Researcher: The target is the PIN family toxin component of an Oribacterium toxin-antitoxin system.

Target sequence: MKILLDTCIVIDFLQGREPFAEDAYQIFRLLAMEIFSAYITAKSTTDIYYLTRRCTHSDKEAKDKLNRLLGVLKVADTLSEDIFNALISEAKDFEDAVMMETALRIKADGIVTRNTKDYKNSSVKVYTPKEFIKYCEKSL

Starting nanobody, numbered sequentially along the chain: QLQLVESGGGLVQAGGSLRLSCTASGSADVMGWFRQGPGKEREFVAVILVKDGKTYYVDSVKGRFTISRDNAKNTLYLQMNSLKSEDTAVYYCAADDGKLDFDLYWGKGTRVTVSS

A model of the two together, with the target as the first chain:
Amino acid sequence: MKILLDTCIVIDFLQGREPFAEDAYQIFRLLAMEIFSAYITAKSTTDIYYLTRRCTHSDKEAKDKLNRLLGVLKVADTLSEDIFNALISEAKDFEDAVMMETALRIKADGIVTRNTKDYKNSSVKVYTPKEFIKYCEKSL
Amino acid sequence: QLQLVESGGGLVQAGGSLRLSCTASGSADVMGWFRQGPGKEREFVAVILVKDGKTYYVDSVKGRFTISRDNAKNTLYLQMNSLKSEDTAVYYCAADDGKLDFDLYWGKGTRVTVSS
Repeated sequence: MKILLDTCIVIDFLQGREPFAEDAYQIFRLLAMEIFSAYITAKSTTDIYYLTRRCTHSDKEAKDKLNRLLGVLKVADTLSEDIFNALISEAKDFEDAVMMETALRIKADGIVTRNTKDYKNSSVKVYTPKEFIKYCEKSL
Repeated sequence: QLQLVESGGGLVQAGGSLRLSCTASGSADVMGWFRQGPGKEREFVAVILVKDGKTYYVDSVKGRFTISRDNAKNTLYLQMNSLKSEDTAVYYCAADDGKLDFDLYWGKGTRVTVSS
């Protein structure tokens, strides 16, 4: 099962952002046990670096945390094709549209995000963290 | 360092049963069973979350295998019923201790051979 994680899920995990942190920790426990395959986009890696560097005030710490994440996360290329398709899509948020187009191109089985409203036009199945955890319990 | 010791492997006829055990030397947050068949990559079999007891299984073993844990003994079990020749593998116990460093602790494995 191939799952694309929205940037917010990864940041919830890295920063322990309440009240979301426990669900993010749970997703990463299941990922560490190889219950599913997880991706982030190449574009998301720059966002994760930026936000982590802001929190830690350290280039070295931000890169170290990203390197550790990439031990369990795969990176999907963000292609110009995804950008052009996102520009003509009906999605309200451009960054979410790019995420959806990448998910479609890589044939992801789902996207995990807290902001399902921004993904309601997705042809790829969209899960909240709690919905995805429950799906893993029943479907694996 | 969390240490994991498996036992209970052996030779069994198809349709038979085995119970695997794994004793952990310390606290774990998540525990599970993996297997590696001849010429195959290691694959997930079953996982249990220690905190709430929720379980996860690969489709090929659902209804046949049961993962469980004895909290007092710090011991993980895999009850394997209705065994098939495709279940032949080295079975590994794995655990994450909740430090979220993504490095699993692994046992040395116990061999299960299912004869037809």

Modeller: Every structure and binding effect discussed here is computed, not measured.

Researcher: Does L49T+F102A give the binder better affinity than the starting design, our incumbent?

Modeller: No, far poorer predicted affinity. Binder F102 nestles among target F13, F28, R68, L69 and V72, while L49 only grazes target Q26. The mutant has no reliable pose. Alanine plausibly leaves that largely hydrophobic patch unfilled, though the two changes cannot be separated.

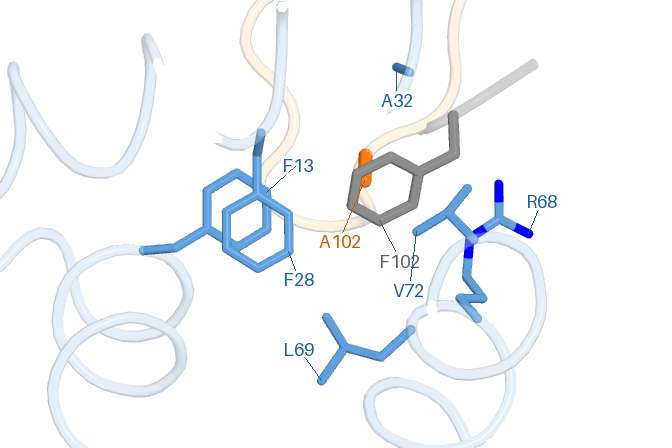
F102A beside target F13, F28, R68, L69 and V72, with the old side chain gray, the new one orange and target residues blue. Dashes in these pictures mark polar contacts in a single prediction; some don't hold up in repeat predictions, and the text doesn't count them.

Researcher: Is T55Y an improvement or a regression in binding?

Modeller: A large predicted regression. Binder T55 only brushes target E137, and the mutant cannot be placed with confidence. So slight a contact does not explain the loss.

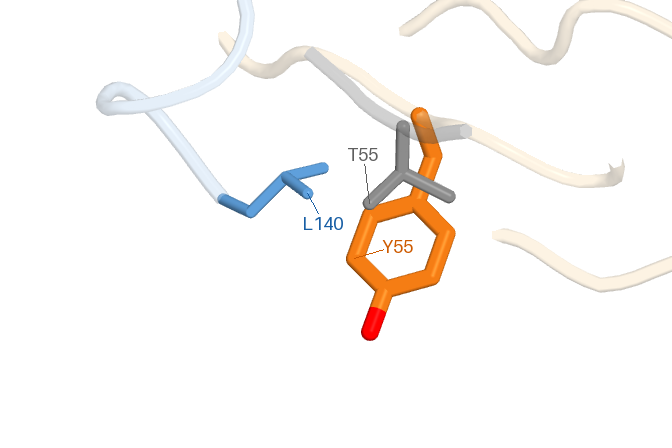
T55Y with target L140.

Researcher: Does D29N+V30Y weaken the interaction?

Modeller: Yes, severely, in the prediction. Binder D29 forms a salt bridge with target R29, and V30 rests against target R29 and M33. No dependable pose emerges. Asparagine removes the charge and tyrosine may crowd the site; either could be responsible.

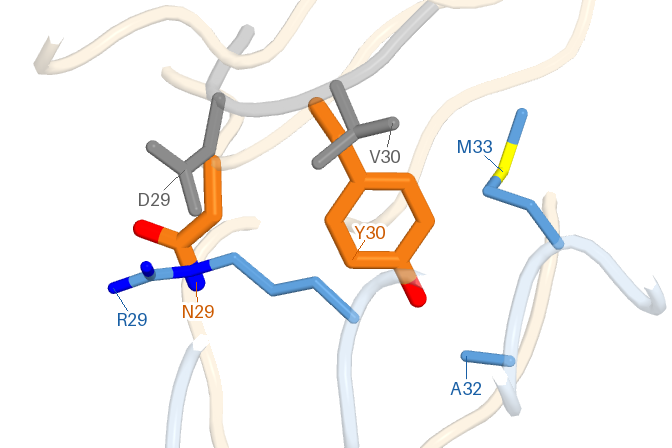
D29N+V30Y with target R29, A32 and M33.

Researcher: How does V30S+L104D change affinity?

Modeller: It is predicted to fall sharply. Binder V30 and L104 both touch target M33, with L104 also against target A32. The mutant's placement is uncertain, but polar replacements would likely cover this nonpolar surface poorly.

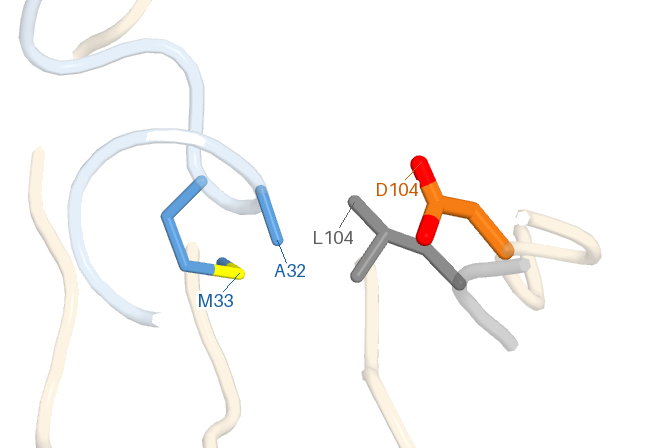
L104D with target A32 and M33.

Researcher: Does A94Y+L104D bring better affinity than the incumbent has?

Modeller: No, much poorer computed affinity, with no trustworthy pose. Aspartate again replaces the leucine covering target A32 and M33, while binder A94, just within reach of M33, gains a ring that may not fit.

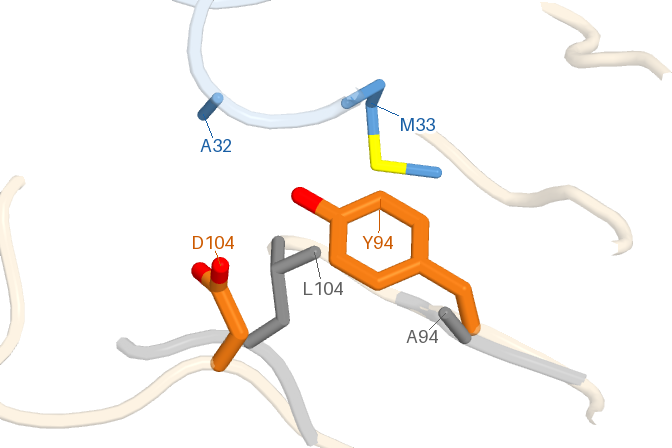
A94Y+L104D laid onto the incumbent's pose, beside target A32 and M33.

Researcher: For binding, is A94I+L104G a step forward or back?

Modeller: A long step back, as modelled. Glycine removes the side chain touching target A32 and M33, and isoleucine adds bulk near M33. Without a settled pose, lost packing is only a plausible cause.

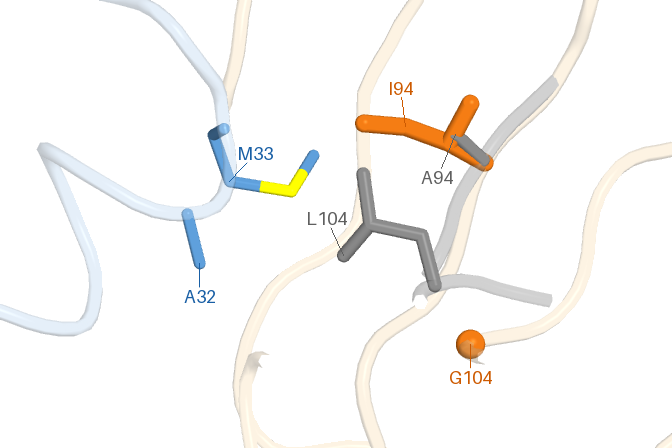
A94I+L104G overlaid on the incumbent's pose, with target A32 and M33.

Researcher: Does Y56K+F102M loosen the interaction?

Modeller: Yes, the predicted loss is large. Binder Y56 lies against target L30, I35, C136 and E137, and F102 occupies the patch around target F28. The mutant finds no convincing pose. Removing both rings may disturb two separate areas of packing.

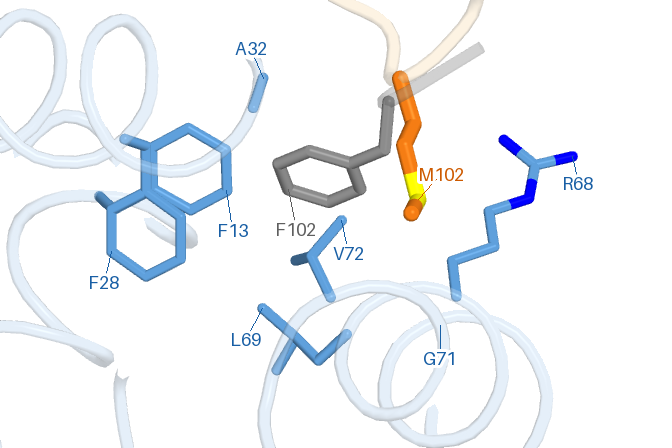
F102M laid onto the incumbent's pose, among target F13, F28, R68, L69 and V72.

Researcher: What does L104Y alone do to affinity?

Modeller: It lowers predicted affinity and leaves the pose uncertain. Tyrosine's rigid ring presumably fits target A32 and M33 less well than leucine's smaller, branched side chain.

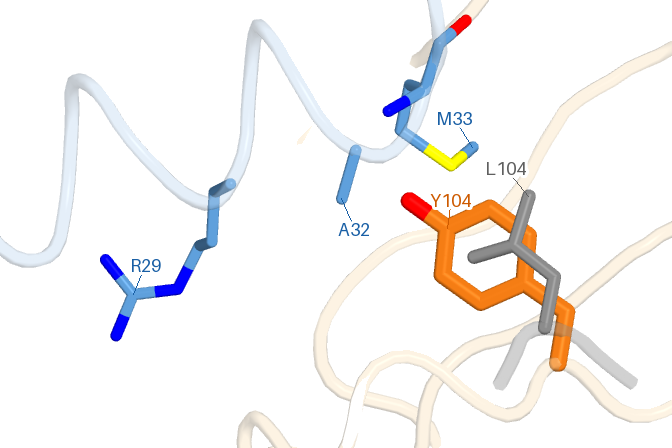
L104Y with target R29, A32 and M33.

Researcher: Does V47G+A94V improve on the incumbent's affinity?

Modeller: No, predicted affinity is about equal. Binder V47 contacts target M33 and I35, whereas glycine only skims M33, and V94 makes no lasting contact. Binder L104 loses M33 while F44 picks it up, which may compensate. The starting design remains the incumbent.

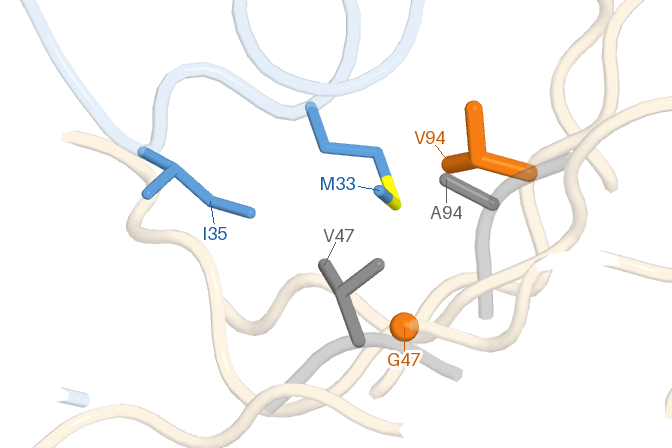
V47G+A94V with target M33 and I35.

Researcher: Is L100E+L104R a gain or a loss in binding?

Modeller: Neither; it is predicted to perform on par and is not kept. Binder position 100 retains target F13 but trades Y25 for salt bridges with target K65 and R68. R104 gives up leucine's packing for a hydrogen bond to the target A32 backbone and a salt bridge with target E34. The polar gains may offset the nonpolar losses.

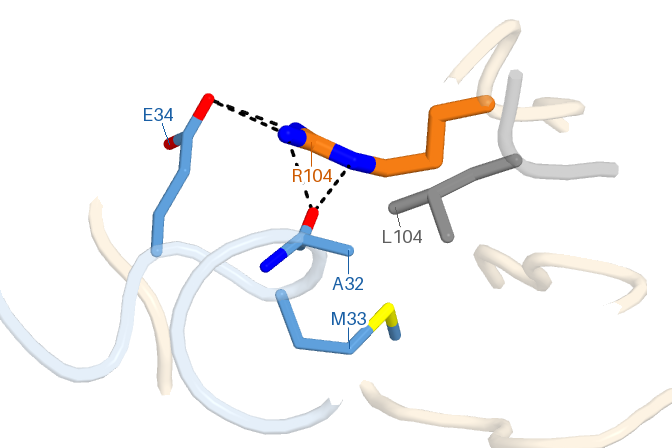
L104R with target A32, M33 and E34.

Researcher: Does G32Y+A94Y weaken binding?

Modeller: Yes, greatly, by prediction. Binder G32 and A94 are tiny residues at the fringe of target M33. The mutant has no credible pose, perhaps because two rings obstruct the space that methionine needs.

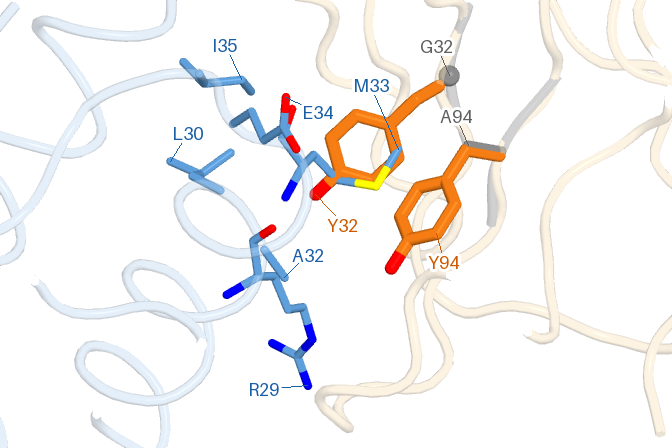
G32Y+A94Y laid onto the incumbent's pose, near target R29, A32, M33 and I35.

Researcher: How does D29W+L104F affect affinity?

Modeller: Expected affinity drops steeply. Tryptophan cannot keep the salt bridge to target R29, and phenylalanine puts a ring where leucine meets target A32 and M33. Either may hurt, and the pose is unresolved.

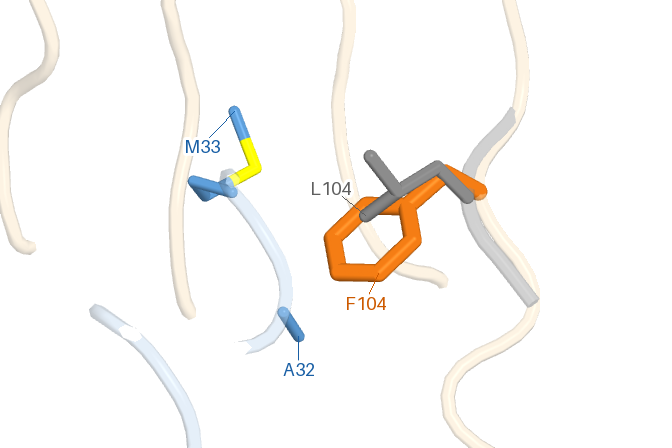
L104F with target A32 and M33.

Researcher: Does L100D give better affinity than the incumbent?

Modeller: Yes, better predicted affinity, making this the new incumbent. Leucine lies against target F13 and Y25, while aspartate only grazes F13 and R68, so local contacts do not explain the gain. Elsewhere, binder D59 and K62 gain hydrogen bonds to the backbone of target L140 and K138, respectively, and binder D96 meets target A32, although F34 and Y56 each lose a contact. A small shift in seating may be responsible.

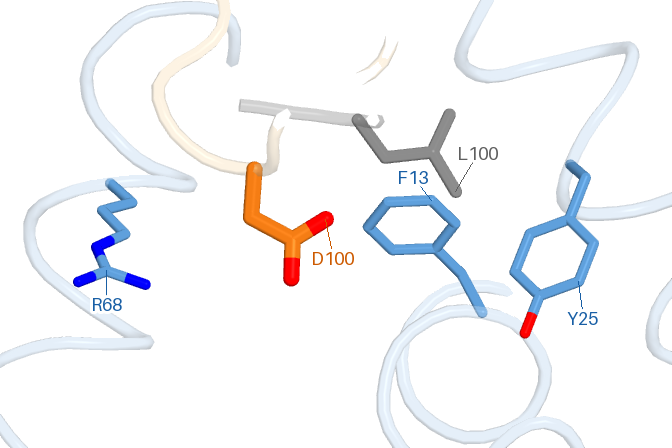
L100D with target F13, Y25 and R68.

Researcher: Is D52T+G98T an improvement or a regression over that incumbent?

Modeller: A large regression in modelled binding. Binder D52 sits near the like charge of target E22, and G98 brushes target R29; neither threonine holds a steady contact. Any relief of repulsion may be outweighed by losing binder K51's salt bridge to E22 and the hydrogen bonds just gained, despite new contacts from binder K54 and Y56.

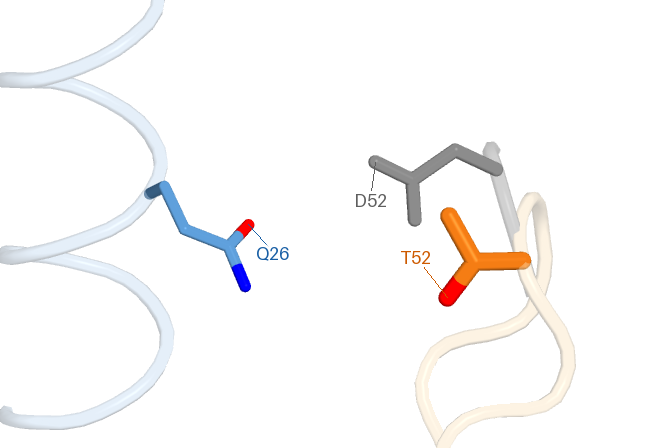
D52T with target Q26.

Researcher: Does D100R+F102I weaken the interaction?

Modeller: No, it is predicted to tighten, and both changes carry forward. Binder R100 lies against target Y25 and forms a salt bridge with target E22, which binder K51 relinquishes. I102 keeps target F13, F28 and V72 while losing R68 and L69. A branched hydrophobe apparently suffices there, though neither change can take sole credit.

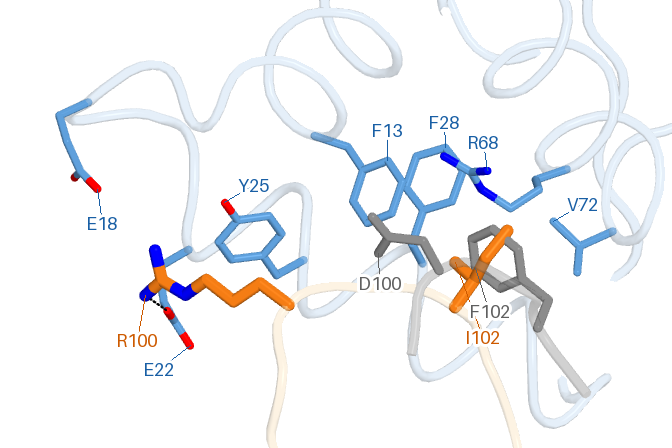
D100R+F102I with target F13, E22, Y25, F28 and V72.

Researcher: How does D29E+L104Y change affinity?

Modeller: Computed affinity falls a long way, with no reliable pose. Glutamate keeps the charge facing target R29, but its extra length may spoil the geometry. L104Y, beside target A32 and M33, is already unfavorable alone in the starting design.

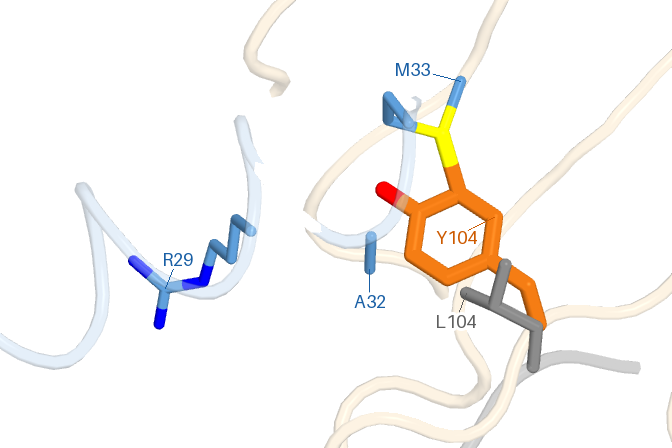
L104Y beside target R29, A32 and M33.

Researcher: Does G32F+K54H offer better affinity?

Modeller: No, far poorer in the prediction, and its placement is unclear. Binder K54 forms a salt bridge with target E137, which mostly neutral histidine would struggle to keep. Phenylalanine may also crowd target M33.

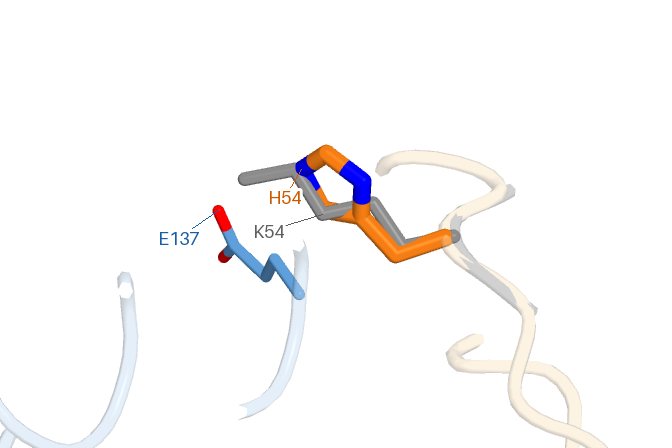
K54H overlaid on the incumbent's pose, with target E137.

Researcher: In binding terms, is K54R+R100K an improvement or a regression?

Modeller: A predicted improvement, and both changes are kept. Binder R54 preserves the salt bridge with target E137 and also reaches target K134. K100 stays on target Y25 but loses the E22 bridge and approaches the like charge of target R29. Binder L49 now settles against target Q26, R29 and L30. The added packing may outweigh the electrostatic cost, but neither change is isolated.

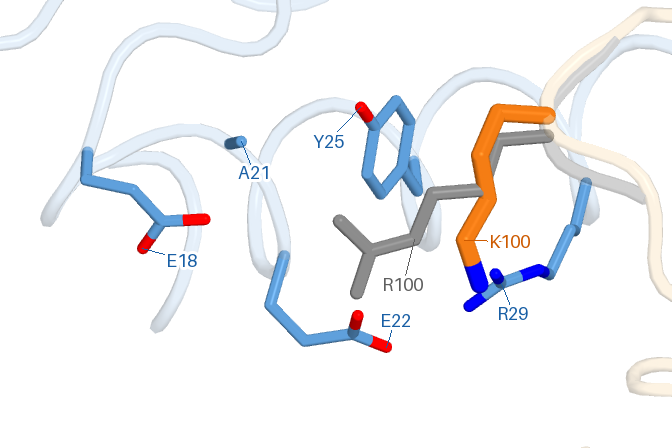
R100K with target E22, Y25 and R29.

Researcher: Which design is best overall?

Modeller: The one carrying K54R+L100K+F102I relative to the start. It is predicted to bind far better, with a confidently modelled interface.

Its sequence: QLQLVESGGGLVQAGGSLRLSCTASGSADVMGWFRQGPGKEREFVAVILVKDGRTYYVDSVKGRFTISRDNAKNTLYLQMNSLKSEDTAVYYCAADDGKKDIDLYWGKGTRVTVSS

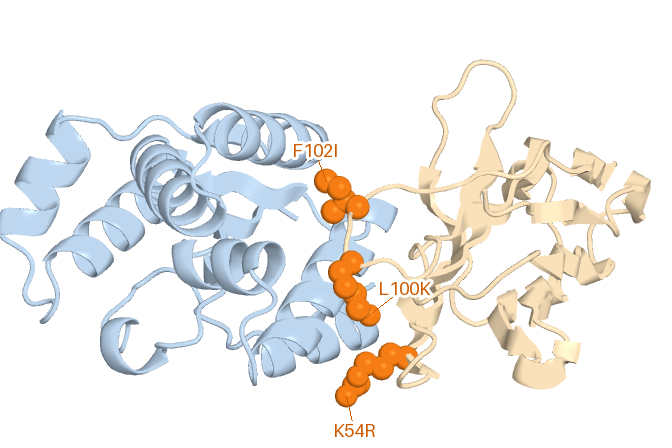
The whole final complex, with the target pale blue, the binder pale orange and side chains differing from the start as orange spheres.

Researcher: What does this target want from a binder?

Modeller: The predictions favor nonpolar cover for target A32, M33 and I35, supplied by binder V30, F34, F44, V47 and L104. They also favor a substantial hydrophobe such as isoleucine at 102 against target F13, F28 and V72, and Y56 against target L30 and C136. Around these, they favor complementary charges: binder D29 with target R29, R42 with target E34, K51 with target E22, R54 with target E137, and D103 with target R68.

Binder position 100 accepts either charge, with lysine in the best design. Glycine at 47 and arginine at 104 are tolerated in their respective pairs, without gain. The predictions disfavor tyrosine at 55 or 104. On the less direct evidence of paired changes, they also argue against rings at 32 or 94, replacing D29 or V30, aspartate or glycine at 104, and shrinking 102 to alanine.